# Mutating a minibinder against a DUF2283 protein

Our target was a DUF2283 domain-containing protein from Methanomicrobiaceae. Its binding site was built mostly from beta strands, with neighboring loops, and offered a mix of exposed backbone, hydrophobic side chains and acidic groups.

Here is the target: MAVNRISTDANAIDYDSENDSLFFFIKGAEYSHSLNMNNIILDFNTDQSLKGVEILNASKKFGVPKHALRNPNQMVLDLDVSEEKIDLKISLVLRIRNKPTPKAINIEDINEFNIPAGTMTMSCGVC

And here is the 63-residue minibinder we started from: MKLVFEEESDGVLGQVFEYEDNGKTKYLYYAIDEKGNRYILISPEDTLDLSDLAKRSLRRVNQ

Predicted starting complex, target first:
């Protein structure tokens, strides 16, 4: 069986401290639709690749103060989809008390979103 | 599909629809600006302040 693997590179980041929303995206990519999975919004391109990710309540989800989210580094998102479940992992590096500190979140959910089985990765090394 | 919220502000029309899928309640968020750019979000939860979210997400589509 062929494994569906899609990898993209985000080229933009926006942290809205007023709404605590952290957004990684690809400027200029076509937009198809979005899915909300546990207050993490996945934006899809018309070719079924990821166009972006918006993390709601980001300071609470990562367990960090809001100011730490202004300059995140080395973001990696992995979306692993089977027929039965979806595994979403997001990691990044934040500077907390002047120390580079890795942080990650992991969401597991039932695959009720009609996402084809496979693996999608989005990275942003320099946002 | 049932319209449960509608707001128009700053040239953006936002709507939230409630529907059933496999016995579970889900929500479709729809927003469109005056240029015809669209935002379509499917959510299994009725998260707070959804019109504000739709407007913010529509802004991202225009980038």
């Amino acid at each position: 069986m062929a494994v569906n693997r899609i990898s993209t590179d985000a080229n933009a980041i926006d942290y809205d401290s007023e709404n605590d929303s952290l957004f990684f995206f690809i400027k200029g990519a076509e937009y198809s639709h979005s899915l909300n999975m546990n207050n993490i919004i996945l934006d899809f391109n018309t070719d079924q690749s990821l166009k972006g990710v918006e993390i709601l309540n980001a300071s609470k989800k990562f367990g960090v103060p809001k100011h730490a989210l202004r300059n995140p580094n080395q973001m990696v998102l992995d979306l692993d989809v089977s027929e039965e479940k979806i595994d979403l992992k997001i990691s990044l590096v934040l500077r907390i008390r002047n120390k580079p500190t890795p942080k990650a979140i992991n969401i597991e959910d039932i695959n009720e979103f009609n996402i084809p089985a496979g693996t999608m990765t989005m990275s942003c090394g320099v946002c | 599909m049932k319209l449960v919220f509608e707001e128009e502000s700053d040239g953006v029309l936002g709507q939230v629809f409630e529907y059933e899928d496999n016995g579970k309640t889900k929500y479709l968020y729809y927003a469109i600006d005056e240029k015809g750019n669209r935002y379509i979000l499917i959510s299994p939860e009725d998260t707070l302040d959804l019109s504000d979210l739709a407007k913010r997400s529509l802004r991202r589509v225009n980038q």

Every structure and effect described here came from predicting the complex and evaluating its interface by computer, and none was measured.

At the start, the binder's fourth strand paired with the target backbone at S34 and N36. The binder's helix lay against target F23, E54 and L56, and two lysines on its third strand reached target E112. Each variant was made from the best design so far, which I'll call the working design, and compared with it.

## I40->Y and L53->N

We began with I40->Y in the binder's fourth strand and L53->N in its helix, and predicted binding was much weaker. The backbone of I40 had hydrogen-bonded to target Y31 and S34, while L53 had rested against target L56. The variant could not be placed reliably on the target, and either mutation could have been responsible.

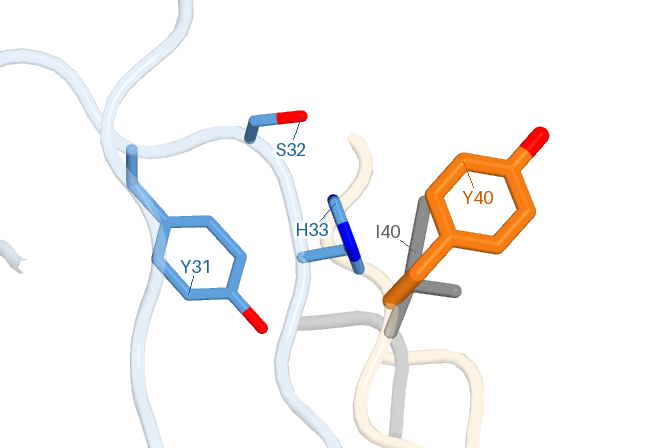
Binder I40->Y, overlaid on the earlier pose, with the old side chain gray, the new one orange, and target Y31, S32 and H33 blue. In every panel, a dashed line is a polar contact in that particular model; the text goes by what most predictions agree on, which may be fewer bonds.

## I40->R

On its own, binder I40->R was predicted to destabilize the complex greatly. The backbone bonds to target Y31 and S34 gave way to an uncertain pose. Arginine has the same backbone groups, so why would that happen? Isoleucine branches close to the backbone and favors strands, so it may have helped hold those groups in position.

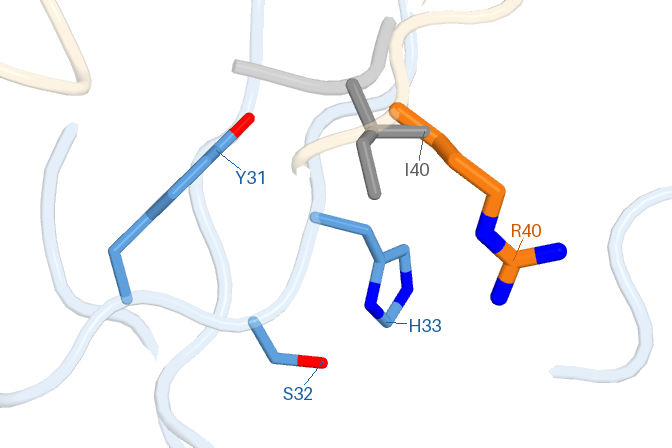
Binder I40->R beside target Y31, S32 and H33.

## R60->K

In the binder's helix, R60->K was strongly disfavored by the calculation. Arginine had lain against target F23 and formed a salt bridge with E54, but with lysine no dependable arrangement emerged. Both are positive, which suggests that arginine's reach or its flat guanidinium group mattered beyond the charge.

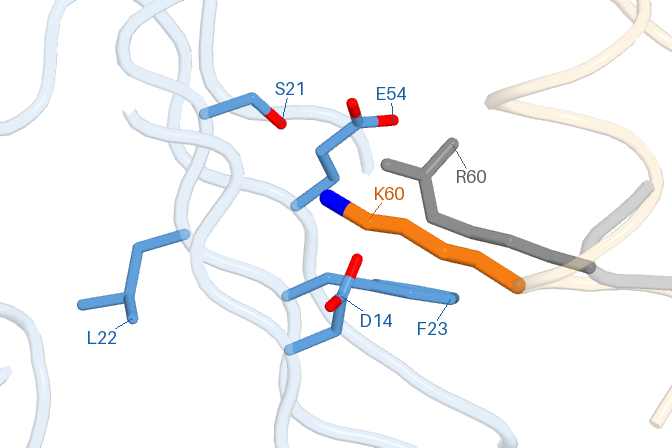
Binder R60->K, overlaid on the earlier pose, near target D14, F23 and E54.

## L41->N

With L41->N in its fourth strand, the binder was predicted to bind far more weakly. Leucine had nestled among target S34, L35, N36 and I41, and the asparagine variant had no clear placement. A polar amide was probably a poor substitute in that partly hydrophobic spot, where it would give up water without assured hydrogen-bond partners.

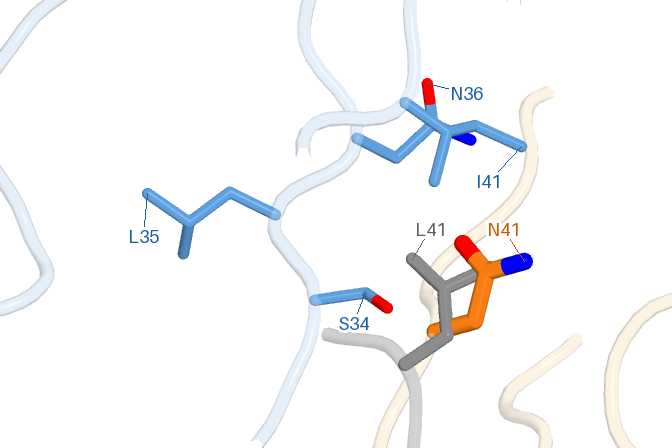
Binder L41->N among target S34, L35, N36 and I41.

## I40->W

Next came binder I40->W, which left predicted binding much weaker. The strand pairing with target S34 could no longer be modelled with confidence. Tryptophan is hydrophobic, so that property alone apparently could not replace isoleucine's compact, branched shape.

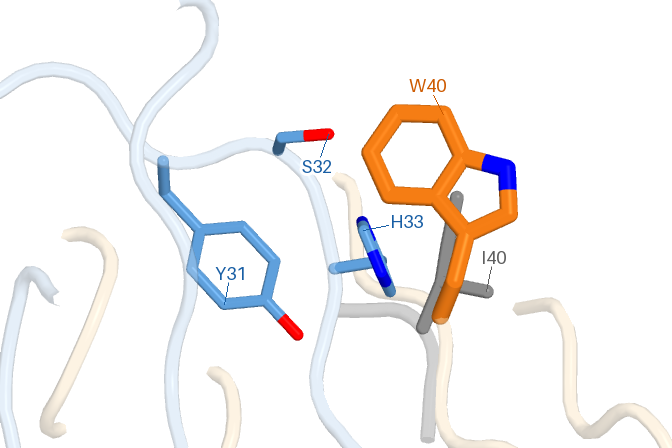
Binder I40->W next to target Y31, S32 and H33.

## R38->M and R56->Y

This variant combined R38->M in the binder's fourth strand with R56->Y in its helix, and the calculation heavily disfavored it. R38 had only grazed target Y31, whereas R56 had touched target N19 and paired with the charge of E54. Losing that salt bridge is a plausible cause, but the new pose was unresolved and neither mutation was tried alone.

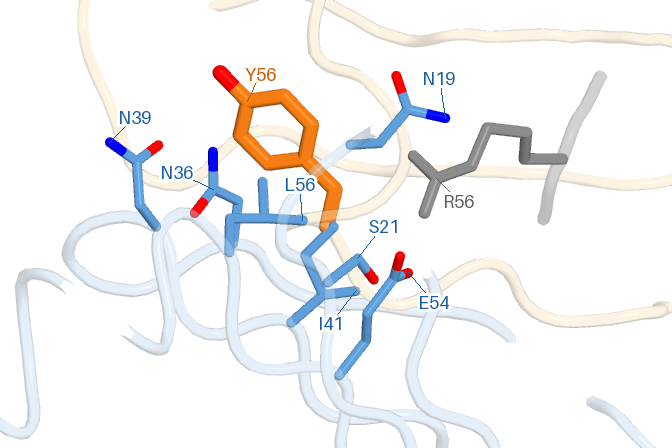
Binder R56->Y, overlaid on the earlier pose, near target N19, E54 and L56.

## I42->M and Q63->M

Two methionines, I42->M in the binder's fourth strand and Q63->M at its tail, left predicted binding about the same. M42 kept the backbone bonds to target S34 and N36, while trading contact with L35 for H33 and F113. M63 retained target F25 and added F23 and K51.

Elsewhere, some packing was gained, including binder I40 against target H33, and binder R60 lost its packing against target E54. Touching more residues brought no clear benefit, so the starting sequence remained the working design.

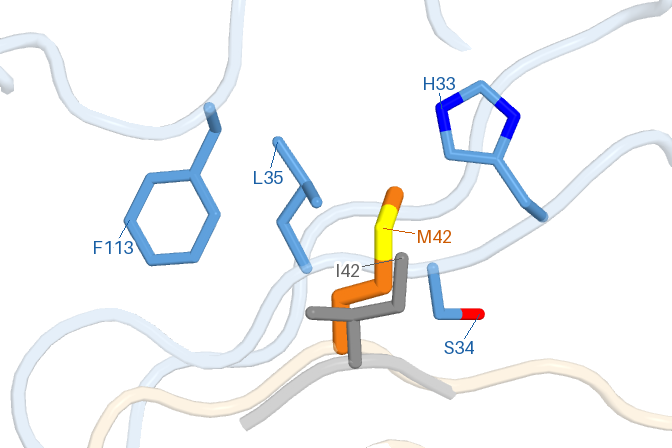
Binder I42->M with target H33, S34, L35 and F113.

## K26->R and L41->S

Together, K26->R in the binder's third strand and L41->S in its fourth were predicted to destabilize the complex severely. K26 had hydrogen-bonded to the backbone of target E112, and L41 had filled the space by target L35 and I41. No trustworthy pose remained. Another polar replacement for leucine fit the asparagine result, although K26->R may have contributed.

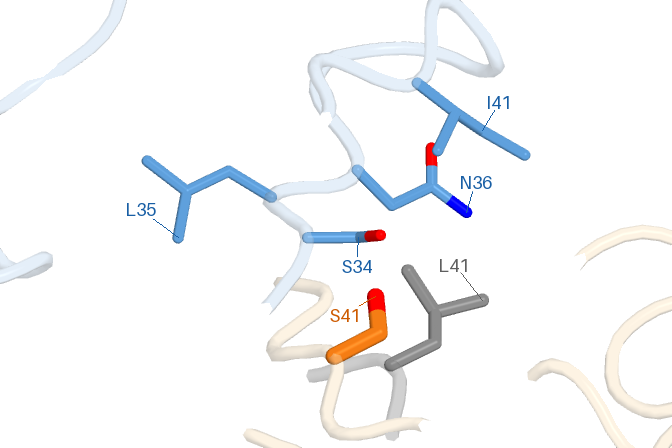
Binder L41->S among target S34, L35, N36 and I41.

## Y39->N and I40->S

Predicted binding was also much weaker with the adjacent binder mutations Y39->N and I40->S. Y39 had leaned on target Y31 and S34, the same residues held by the backbone of I40. The variant's position was uncertain, perhaps because two small polar residues reduced both packing and the tendency to form a strand.

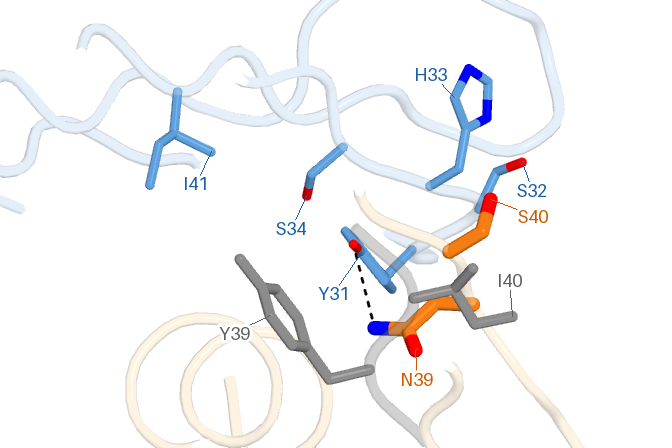
Binder Y39->N and I40->S near target Y31, H33 and S34.

## R59->F and V61->I

Near the end of the binder's helix, R59->F with V61->I was strongly disfavored by the calculation. R59 had made no consistent contact with the target, and V61 had touched target Y31. Both mutations added hydrophobic surface, yet no reliable complex emerged. The contacts did not reveal why.

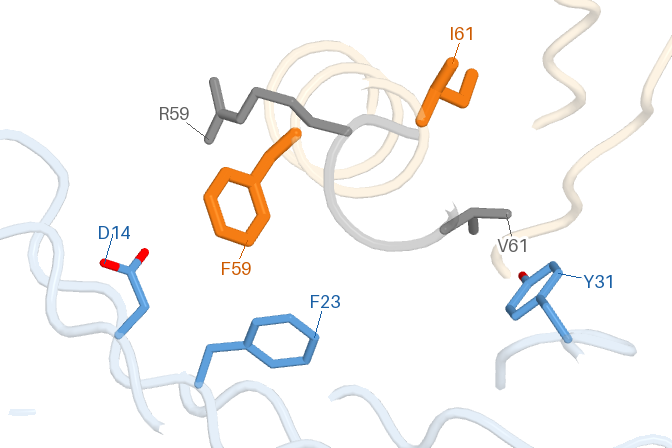
Binder R59->F and V61->I, overlaid on the earlier pose, with target D14, F23 and Y31.

## K24->R

With K24->R in its third strand, the binder was predicted to bind much more tightly. Like lysine, arginine lay against target E112 and formed a salt bridge with it. The gains appeared elsewhere: binder K26 now packed against E112 too, and binder Q63 made a backbone-to-backbone hydrogen bond with target G28.

Arginine can engage a carboxylate through more than one nitrogen, which may have steadied this edge of the interface. This variant became the working design.

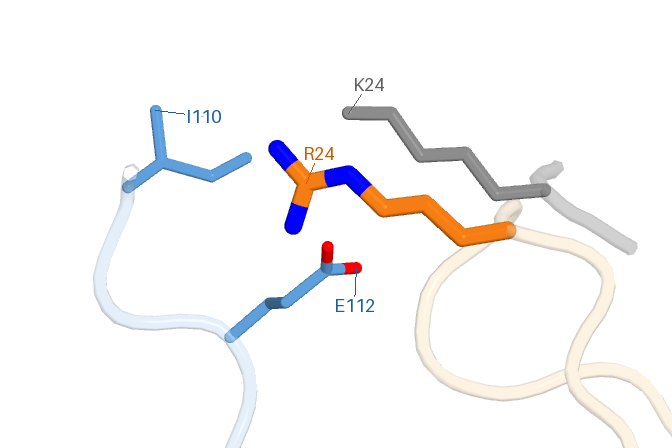
Binder K24->R beside target I110 and E112.

## R38->K

In the binder's fourth strand, R38->K made predicted binding weaker. Either side chain only brushed target Y31. Binder R59 gained a salt bridge to target D14 and hydrogen bonds to the backbone of D14 and S21, while binder V61 lost its contact with target Y31. The new polar contacts apparently did not make up for what was lost, and R38 stayed.

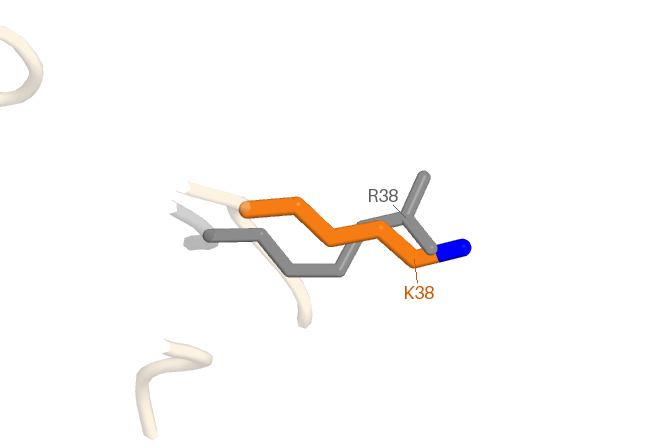
Binder R38->K, with no target residue near enough to draw.

## L58->F

The helix mutation L58->F was predicted to destabilize the complex greatly. Binder L58 had no lasting contact with the target, and the variant could not be positioned with confidence, so the contacts offered no explanation. One possibility is that the larger ring disturbed the binder's own packing.

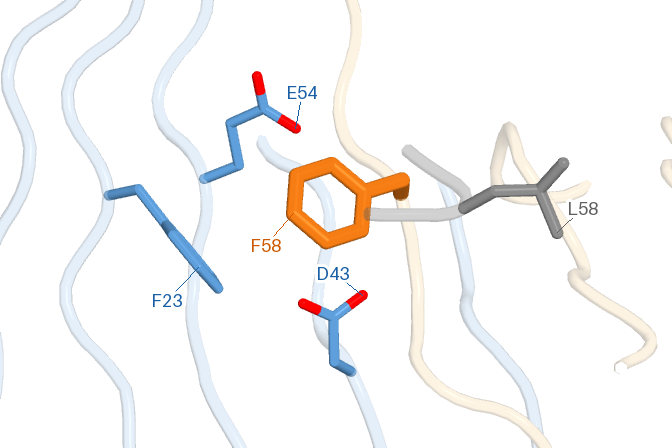
Binder L58->F, overlaid on the earlier pose, with target F23, D43 and E54.

## R24->L and S43->A

Carrying R24->L in its third strand and S43->A in its fourth, the binder was predicted to bind far more weakly. Leucine removed the charge that had paired with target E112, and alanine removed the hydroxyl that had hydrogen-bonded to target N36. No convincing pose was found, and the two costs could not be separated.

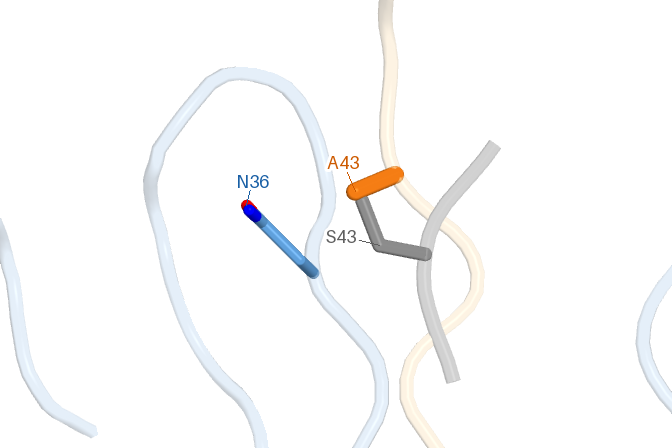
Binder S43->A beside target N36.

## I40->P and V61->I

Binder I40->P in the strand, with V61->I in the helix, gave much weaker predicted binding. I40 had touched target H33 and bonded through its backbone to Y31 and S34, while V61 had met target Y31. Proline lacks a backbone amide hydrogen and fits poorly in a paired strand, which could explain the unsettled pose. However, V61->I had also appeared in an earlier disfavored pair.

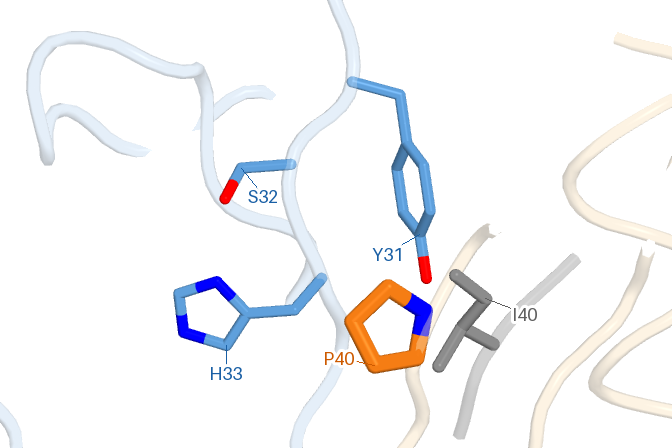
Binder I40->P near target Y31, S32 and H33.

## I40->Y and R60->K

Binder I40->Y and R60->K were then combined, and the calculation disfavored them by a wide margin. This time there was a pose to inspect, though it had shifted. Y40 kept the backbone bonds and the contact with target H33. K60 kept the salt bridge to target E54 but lost F23, and binder K26 stopped packing against target E112. This was consistent with arginine supplying useful packing as well as charge, though tyrosine may have shared the blame.

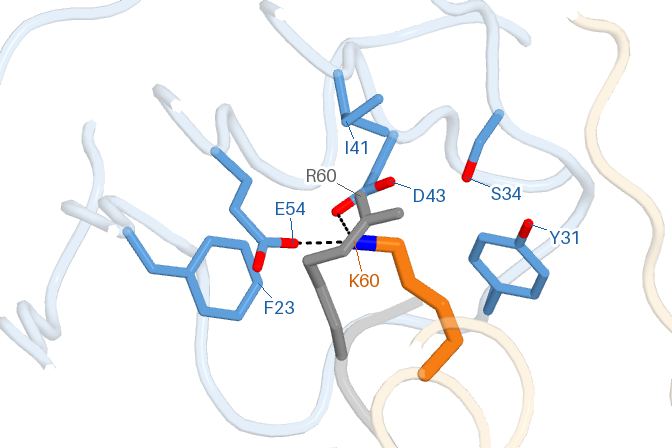
Binder R60->K, with the old binder overlaid on the new pose, near target F23, D43 and E54.

## P44->L and S51->A

P44->L, in the loop after the binder's fourth strand, and S51->A, in its helix, were together predicted to stabilize the complex. Proline had rested on target F113, whereas leucine only skimmed E112 and F113. Neither residue at binder position 51 made a persistent target contact.

Those contacts did not explain the gain. Alanine favors helices and leucine allows a loop more freedom than proline, so either could have helped indirectly. Both were carried into the working design, alongside R24.

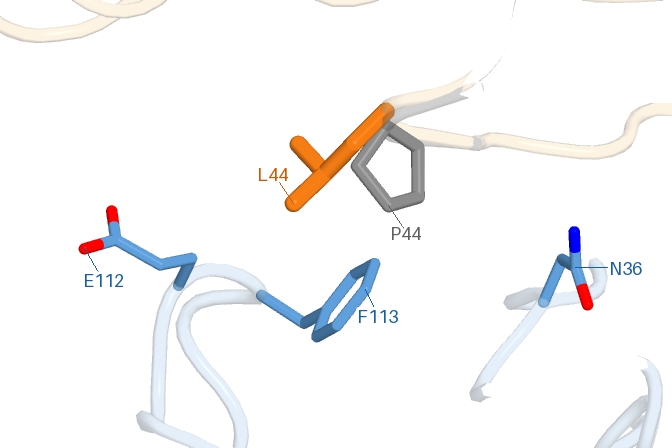
Binder P44->L near target N36, E112 and F113.

## R56->M and R60->W

After R56->M and R60->W in the binder's helix, predicted binding was far weaker. In the updated working design, R56 had touched target N19, while R60 had lain against target F23 and F25 and formed its salt bridge with D14. The variant had no well-defined placement. Hydrophobic replacements could not preserve that charge pairing, which may account for part of the loss.

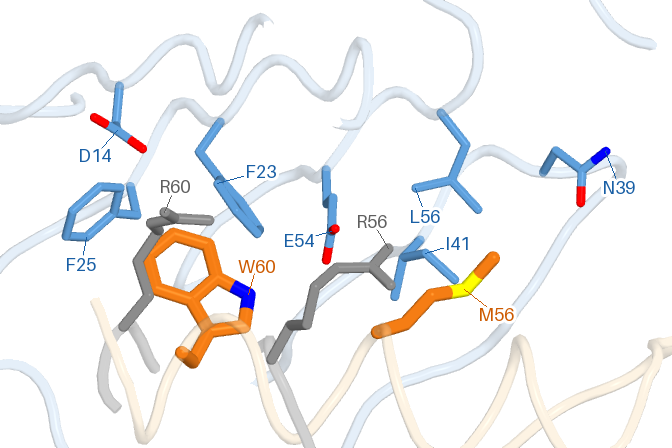
Binder R56->M and R60->W, overlaid on the earlier pose, near target D14, F23, F25 and E54.

## I40->Y and L44->Q

With I40->Y in the strand and L44->Q in the loop, the binder was predicted to bind much more weakly. Y40 preserved the contacts with target Y31, H33 and S34, and Q44 added a hydrogen bond to target E112. Farther away, binder R60 lost packing against target D14, and binder V61 lost its backbone hydrogen bond to target K51. The cost may therefore have arisen at the helix, though it could not be assigned to either mutation.

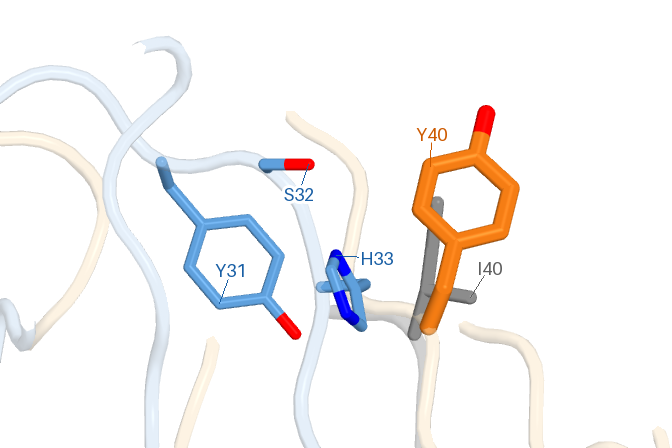
Binder I40->Y beside target Y31, S32 and H33.

## The design with K24->R, P44->L and S51->A

The best design overall carried K24->R, P44->L and S51->A. It was predicted to bind much more tightly than the start, and its interface was modelled with confidence.

Here is its sequence: MKLVFEEESDGVLGQVFEYEDNGRTKYLYYAIDEKGNRYILISLEDTLDLADLAKRSLRRVNQ

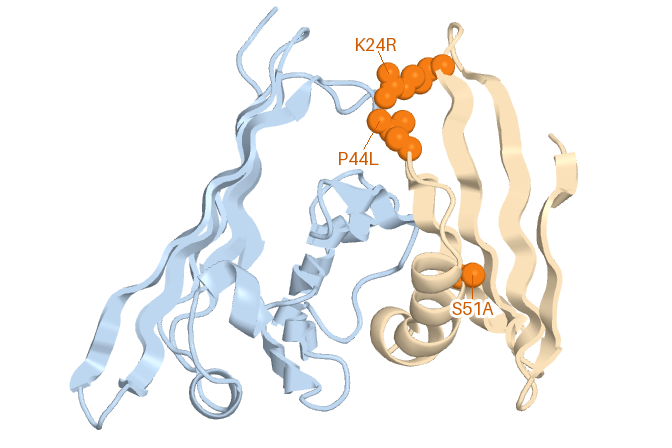
The whole final complex, with the target pale blue, the binder pale orange, and side chains that differ from the start as orange spheres.

So what did this target want from a binder? The predictions favored a strand, binder residues 39 to 43, paired with the target backbone at S34 and N36. They preferred branched isoleucine at binder position 40 and hydrophobic leucine at 41. Aromatic Y39 and the hydroxyl of S43 met target Y31 and N36 respectively, although neither was mutated alone. Binder position 42 tolerated methionine in the one pair tried.

On the binder's helix, the predictions favored arginine at 60, where it could lie against target F23 and reach an acidic partner. Arginine was also favored over lysine at binder position 24, though its salt bridge to target E112 was no longer among the final contacts, where binder K26 held that residue. Binder L44 and A51 were supported only as a pair.

The calculations argued against bulky residues or proline at binder position 40, small polar residues at 41, phenylalanine at 58, and treating lysine as interchangeable with arginine. What they favored was a well-paired strand with close hydrophobic packing, flanked by positive side chains that reached the target's acidic groups.